User: What chemical problem does this site on the Bacteroidales response regulator receiver protein pose for a nanobody?

Reply: Its helices, strands and loops mix charged side chains with nonpolar patches. A binder has to cover the greasy parts without burying polar groups unpartnered. Every structure and outcome here is computed, and none has been checked by experiment.

User: The target sequence is MGDVIDDRPLILVAEDNASNYLLIEILLKHTYRLIHAQNGREAVAFFQSHHPQLILMDIKMPEMNGYEATSEIRKSSADIPIIAVTAYAFTEDEKRILENGFNGYLSKPIKAQTLLQKIKEFLN

The starting nanobody is QVQLVESGGGVVQPGRSLRLSCAASGSTSNINRMGWYRQAPGKQRELVASIIVASGRTNYADSVKGRFTISRDNSKNTMYLQMNSLKPEDTAVYYCYAAVIVYRGSGLVKFDSYWGQGTQVTVSS

A model of the two together, with the target as the first chain:
């Protein structure tokens, strides 16, 4: 019997705040494999090297923000789900999110049930 | 439930032009964005140009900017790629792409991706 292969979906979490990442990790680590990018430039690099199945992309990050990172990723991947993480509520933000290549959004503060449900919608 | 059909590919000499067309049919009312990707032998598929249906905003790969123009005729559900000043490195299979909204809820949108079968563009002397 060989080693157990972990074939849970891989989620790239782009989040520059360590405490926010730890919350997301606690909520998701039992269901999904995670890779943590601390800025938009790392998010693009890890997308290219690790081939995640979904990206949680904080909009405000140093080096390269979430809009810029998403634009870069869309150059090579038309259809990977990218969910924006944003502090702002909504209506005008939805149009902007759709026009910038995101597949949806999560409002801060992140609630566990909302996070899990939204990820499930894209991965099932 | 969207079908995409490309046309306009061919063999041309460097410096010449081609115009690609992509006709969309079926359930086309929820198309969010369309675009062209290309893939050369042994390389990954890469974005050439894209257009957002609602706003008309376009994006281009750096390698084609200033030479290629994407446009869309809403009344015919047809997208075009005008390719001017073609170079040998533009040789590839060009694929039409559409992202179609299949679900929209509070704060969540889901796209299905549709692709054409591809049309060959060959630029050589």
């Amino acid at each position: 019997m060989g080693d157990v292969i972990d074939d849970r979906p891989l989620i790239l979490v782009a989040e520059d705040n360590a405490s926010n990442y730890l919350l997301i990790e606690i909520l998701l680590k039992h269901t999904y494999r995670l890779i943590h990018a601390q800025n938009g430039r790392e998010a693009v690099a890890f997308f290219q090297s690790h081939h995640p199945q979904l990206i949680l992309m904080d909009i405000k990050m140093p080096e390269m923000n979430g809009y810029e990172a998403t634009s870069e990723i869309r150059k090579s991947s038309a259809d990977i789900p990218i969910i924006a993480v944003t502090a702002y509520a909504f209506t005008e933000d939805e149009k902007r999110i759709l026009e910038n290549g995101f597949n949806g959004y999560l409002s801060k503060p992140i609630k566990a049930q909302t996070l899990l449900q939204k990820i499930k919608e894209f991965l099932n | 439930q969207v079908q995409l059909v490309e046309s306009g590919g061919g063999v041309v000499q460097p410096g010449r032009s081609l115009r690609l067309s992509c006709a969309a049919s079926g359930s086309t009312s929820n198309i969010n964005r369309m675009g062209w990707y290309r893939q050369a032998p042994g390389k990954q598929r890469e974005l050439v140009a894209s257009i957002i249906v609602a706003s008309g905003r376009t994006n281009y790969a750096d390698s084609v900017k200033g030479r290629f123009t994407i446009s869309r005729d809403n009344s015919k559900n047809t997208m075009y790629l005008q390719m001017n000043s073609l170079k040998p490195e533009d040789t590839a299979v060009y694929y039409c792409y559409a992202a179609v909204i299949v679900y929209r809820g509070s704060g969540l949108v889901k796209f299905d991706s549709y692709w054409g079968q591809g049309t060959q563009v060959t630029v050589s002397s």

Numbering runs sequentially along each chain, with no antibody scheme. Taking this nanobody as the reference, what does Lys110 to His in CDR3 do?

Reply: Predicted affinity decreases sharply. Lys110 lies against target Phe122, whereas the variant has no reliable docking. The shorter, stiffer histidine may be unable to replace lysine's flexible hydrocarbon stem.

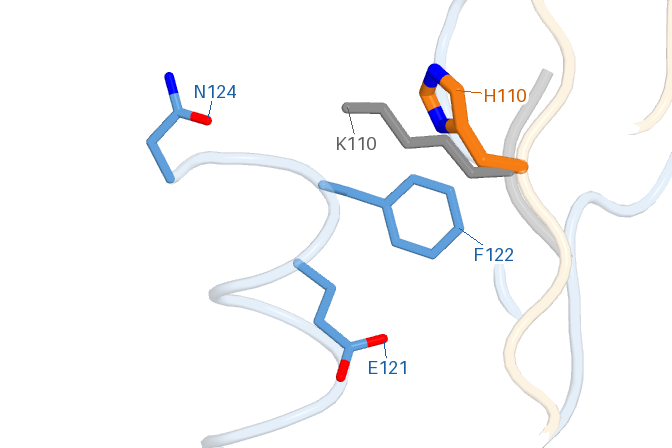
Lys110 to His near target Glu121, Phe122 and Asn124, with the old side chain gray, the new one orange and target residues blue. Only one of the repeated predictions is pictured each time, with dashes for its possible hydrogen bonds; a bond that most other predictions lack is treated as absent in the text.

User: What about Arg33 to Val in CDR1, Arg57 to Ile in CDR2 and Phe111 to Tyr in CDR3?

Reply: Together they are expected to hurt badly, and no convincing complex emerges. Valine removes a like charge near target Arg74, but isoleucine cannot make Arg57's side-chain hydrogen bond to the target's Glu99 backbone. Phe111's packing on target Asn103 is also at stake, so blame cannot be assigned.

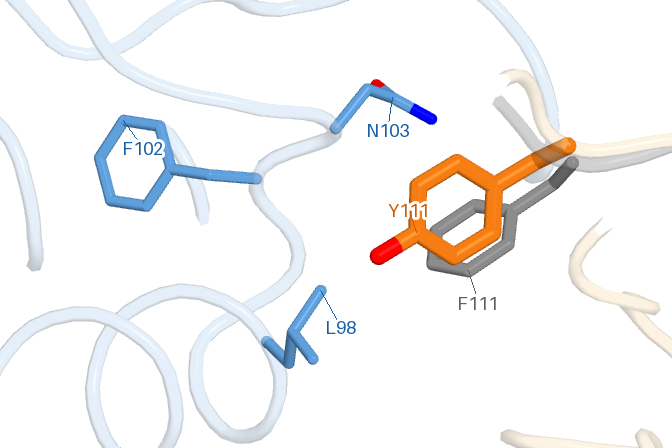
Phe111 to Tyr, overlaid on the reference pose, near target Leu98, Phe102 and Asn103.

User: And Phe111 to Trp with Ser113 to Lys, both in CDR3?

Reply: The modelled interaction gets much weaker. In the reference, Phe111 meets target Asn103 and Ser113 hydrogen-bonds to target Asp79. Lysine could in principle pair with that acid, but the variant finds no dependable position. Either larger side chain might crowd the interface.

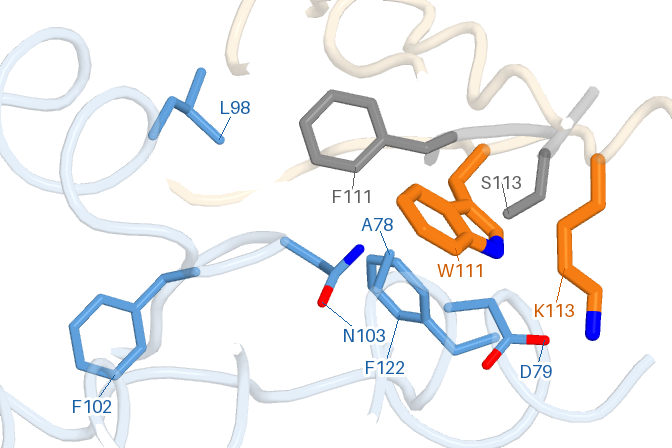
Phe111 to Trp and Ser113 to Lys, with target Ala78, Asp79, Leu98 and Asn103.

User: How do Ala99 to Val and Ser106 to Gly fare in CDR3?

Reply: They are predicted to weaken binding greatly, leaving the placement uncertain. Ala99 has no lasting target contact, and Ser106 bonds to target Lys118 through backbone, which glycine retains. The contacts don't explain this, though altered loop shape might.

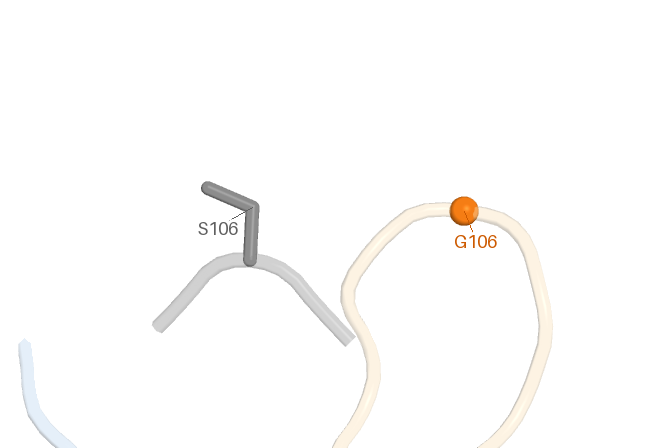
Ser106 to Gly, overlaid on the reference pose, with no target residue close enough to draw.

User: What of Ser106 to Thr with Leu108 to Tyr, also in CDR3?

Reply: Predicted affinity hardly moves. Tyrosine keeps leucine's packing on target Glu121 and Phe122, reaches target Lys118 and hydrogen-bonds to Glu121. Thr106 loses the backbone bond to Lys118, so gains and losses may cancel. The reference stays.

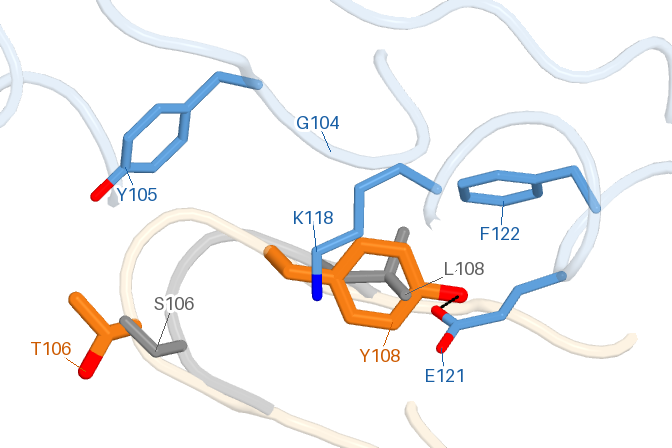
Leu108 to Tyr and Ser106 to Thr, with target Lys118, Glu121 and Phe122.

User: And the neighboring Val109 to Leu?

Reply: It is expected to make little difference and is not kept. Leucine still rests on target Leu98, but the backbone pairing with target Asn103 disappears. This nonpolar contact seems to accept either aliphatic side chain.

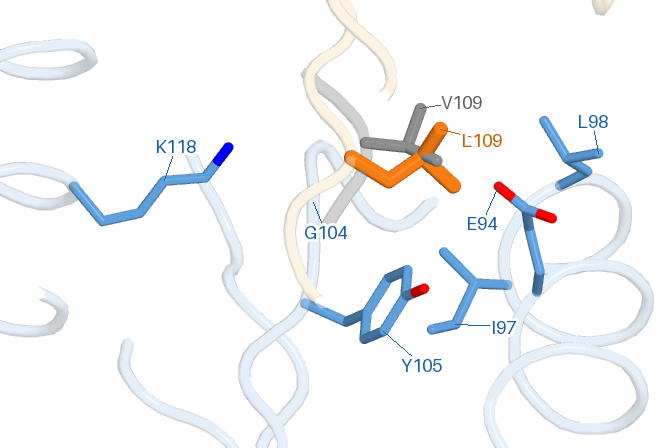
Val109 to Leu near target Ile97 and Leu98, with the old binder overlaid on the new pose.

User: Suppose we combine Ser55 to Ile in CDR2 with Leu108 to Phe and Lys110 to Arg.

Reply: A large drop in affinity is predicted, with no trustworthy docking. Ser55 only grazes target Glu99, while Leu108 and Lys110 both lean on target Phe122. Changing both may spoil that fit, although the earlier tolerance of Tyr108 argues against ring size alone.

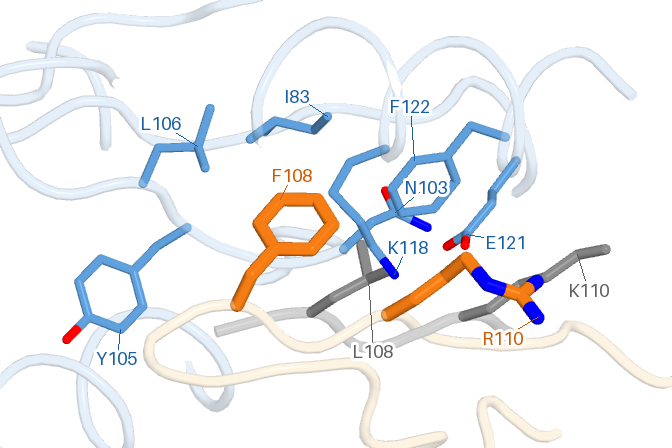
Leu108 to Phe and Lys110 to Arg, with target Ile83, Glu121 and Phe122.

User: What happens with Arg57 to Tyr, plus Tyr103 to His and Ser106 to Phe in CDR3?

Reply: This set is predicted to strengthen binding and becomes the reference. Phe106 keeps the backbone bond to target Lys118 and spreads over the target's Thr114, Gln117 and Lys118. Tyr57 gives up the bond to target Glu99, position 103 makes no steady contact before or after, and Phe111 eases off target Asn103. A ring covering the hydrocarbon parts of polar side chains plausibly supplies the gain, but no variant isolates it.

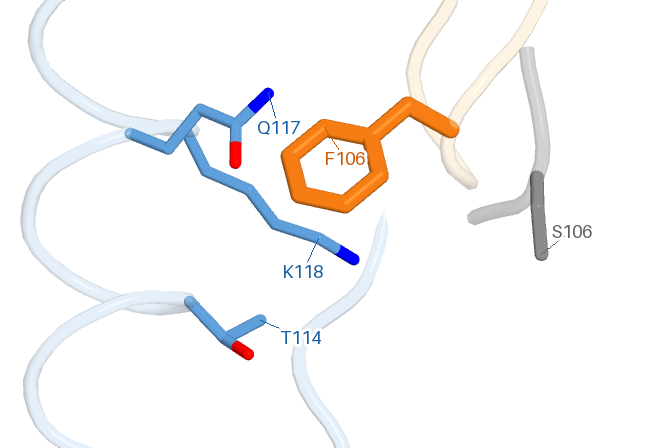
Ser106 to Phe with target Thr114, Gln117 and Lys118.

User: How about Arg33 to Thr, Asn59 to Arg in CDR2 and Arg104 to Leu in CDR3?

Reply: Modelled binding becomes far weaker, and the docking is unreliable. In the reference, Arg33 brushes target Leu98 and Gly101, Asn59 brushes target Ser71, and Arg104 holds no persistent contact. Such light contacts leave the loss unexplained.

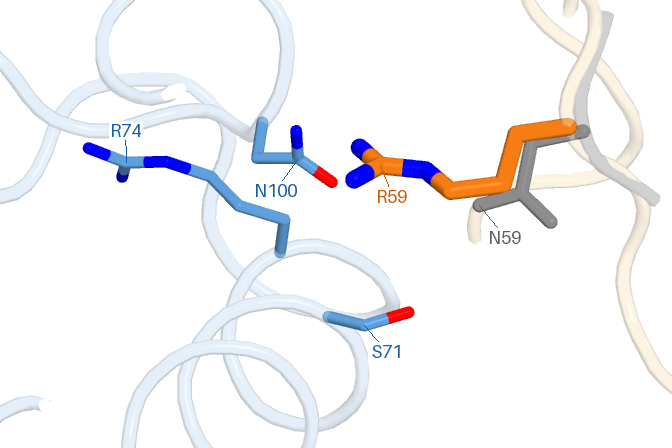
Asn59 to Arg with target Ser71, Arg74 and Asn100.

User: And Tyr97 to Gly, Leu108 to Val and Val109 to Glu, all in CDR3?

Reply: These are expected to hurt. The nanobody shifts to a different pose, where Glu109 meets target Lys29 and His30 instead of Leu98. Gly97 loses tyrosine's hold on target Ala78 and Asp79, and Val108 leaves the patch around target Phe122. Shrinking two anchors while charging a third probably undermines the original site.

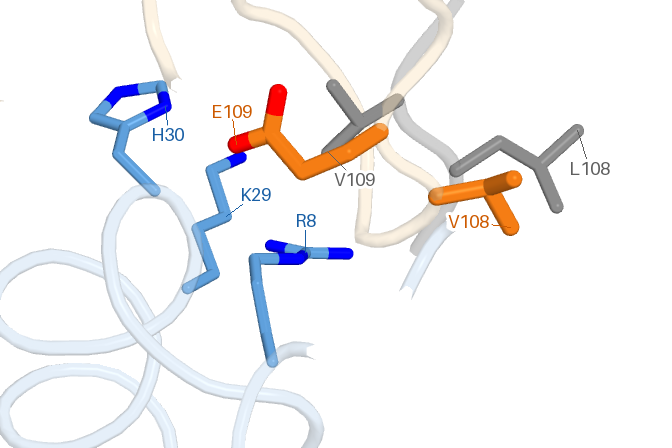
Val109 to Glu and Leu108 to Val near target Arg8, Lys29 and His30, with the old binder overlaid on the new pose.

User: What follows from Asn32 to Ser in CDR1, Phe106 to Ser and Phe111 to Tyr?

Reply: Predicted affinity falls steeply, with no credible complex. Asn32 only skims target Leu98, and Phe111 skims target Phe102 and Asn103. Ser106 gives up the ring against target Gln117 and Lys118, but the starting design docks with serine there, so the other substitutions may contribute.

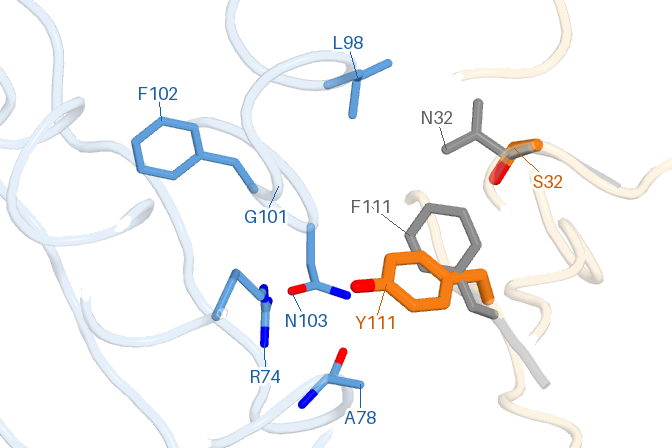
Phe111 to Tyr and Asn32 to Ser, overlaid on the reference pose, near target Leu98, Phe102 and Asn103.

User: And Leu108 to Gln alone?

Reply: It is predicted to weaken binding severely. Leucine nestles against target Lys118, Glu121 and Phe122, while the glutamine variant has no well-defined pose. Since tyrosine is tolerated in an earlier variant, the likely problem is trading nonpolar surface for an amide that is costly to bury.

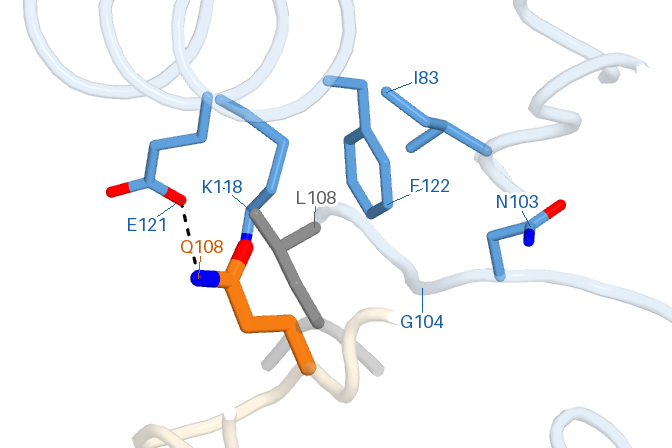
Leu108 to Gln with target Ile83, Lys118, Glu121 and Phe122.

User: What do Thr28 to Ile and Asn32 to Phe do in CDR1?

Reply: The modelled interaction gets stronger, making this the reference. Phe32 packs against target Leu98, which asparagine hardly reaches, while position 28 still has no steady contact. That nonpolar pairing is the likelier cause, though the two are not separated. Arg33 gains a bond to the target's Leu98 backbone, and His103 one to target Glu121. Phe106 trades packing on target Lys118 for Glu121, while Gly107 and Lys110 lose hydrogen bonds.

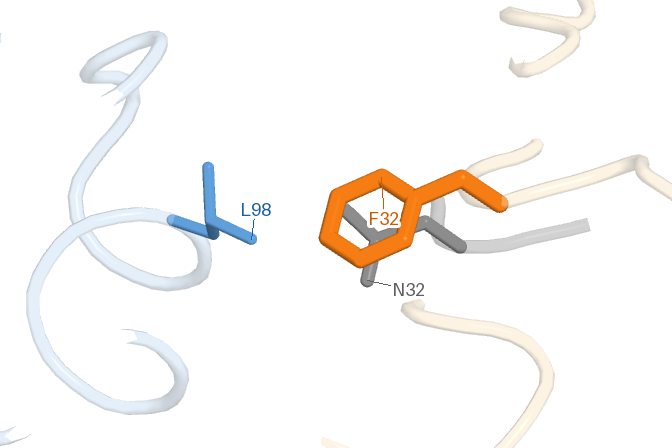
Asn32 to Phe with target Leu98.

User: What about Tyr97 to Arg, Arg104 to Glu and Gly105 to Met in CDR3?

Reply: Predicted affinity decreases. Arg97 preserves the contacts with target Ala78 and turns a hydrogen bond to target Asp79 into a salt bridge, while positions 104 and 105 stay mostly disengaged. However, framework Tyr37 loses its bond to the target's Arg74 backbone, and Tyr57 and Phe106 lose packing on target Glu99 and Glu121, respectively. The salt bridge and new contacts from Arg33 and Ile52 to target Glu99 apparently don't compensate.

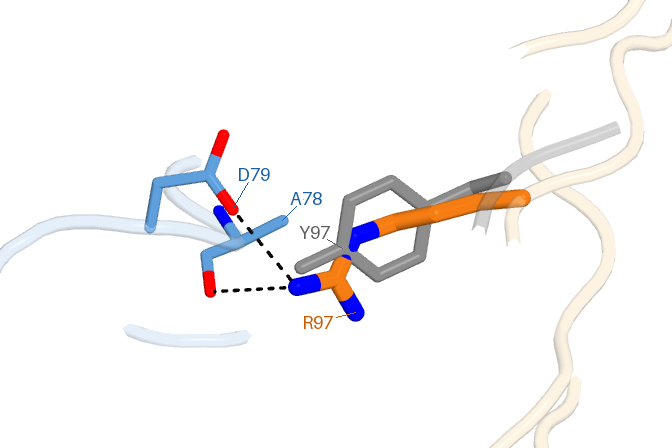
Tyr97 to Arg with target Ala78 and Asp79.

User: And Ser113 to Phe?

Reply: It is expected to help, and it is kept. Serine's hydrogen bond to target Asp79 gives way to a ring lying across the target's Ala78 and Asp79. Tyr37 gains contacts with target Ser76 and Ala78, and Ile52 with target Glu99, although Tyr97 loses its bond to the Ala78 backbone. Covering this target loop seems worth more than serine's polar contact.

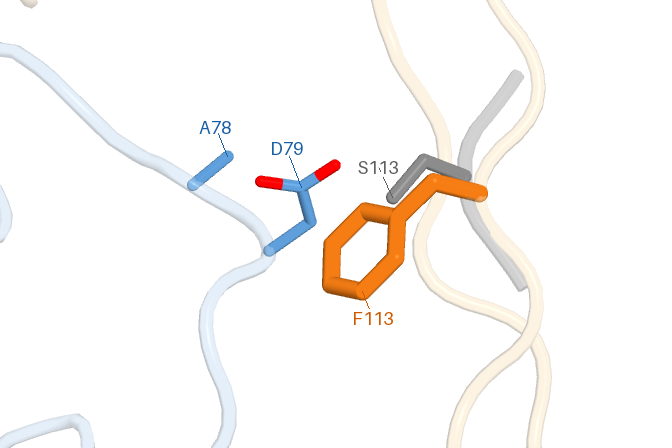
Ser113 to Phe with target Ala78 and Asp79.

User: Which design comes out best overall?

Reply: The one carrying Ile28, Phe32, Tyr57, His103, Phe106 and Phe113, which has a confidently modelled interface and is predicted to bind far more strongly than the start: QVQLVESGGGVVQPGRSLRLSCAASGSISNIFRMGWYRQAPGKQRELVASIIVASGYTNYADSVKGRFTISRDNSKNTMYLQMNSLKPEDTAVYYCYAAVIVHRGFGLVKFDFYWGQGTQVTVSS

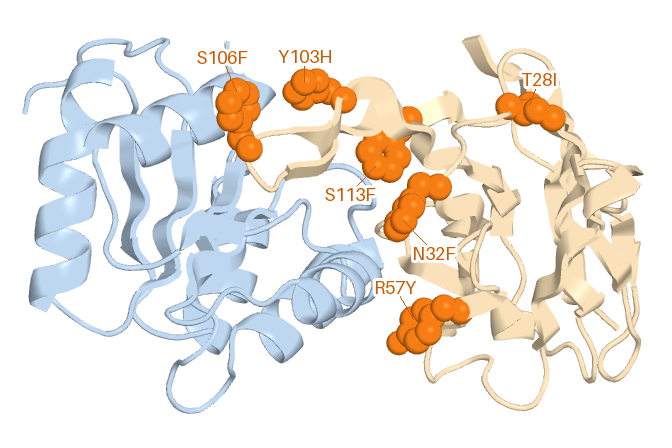
The final complex, with the target pale blue, the binder pale orange and side chains that differ from the start as orange spheres.

User: So what does this target want from a binder?

Reply: The predictions favor nonpolar coverage of three areas, supported by backbone hydrogen bonds. Around target Gln117, Lys118, Glu121 and Phe122, they favor a ring at binder position 106, leucine or possibly tyrosine at 108, and lysine at 110. Target Leu98 suits phenylalanine at binder position 32 and valine or leucine at 109. The target's Ala78 loop suits the binder's aromatic Tyr37, Tyr97, Phe113 and Trp115.

Avoid glutamine at 108 and histidine at 110, each predicted to be very costly alone. Replacing the binder's Arg33, Tyr97, Arg104 or Phe111 also looks risky, though that evidence comes only from combined substitutions.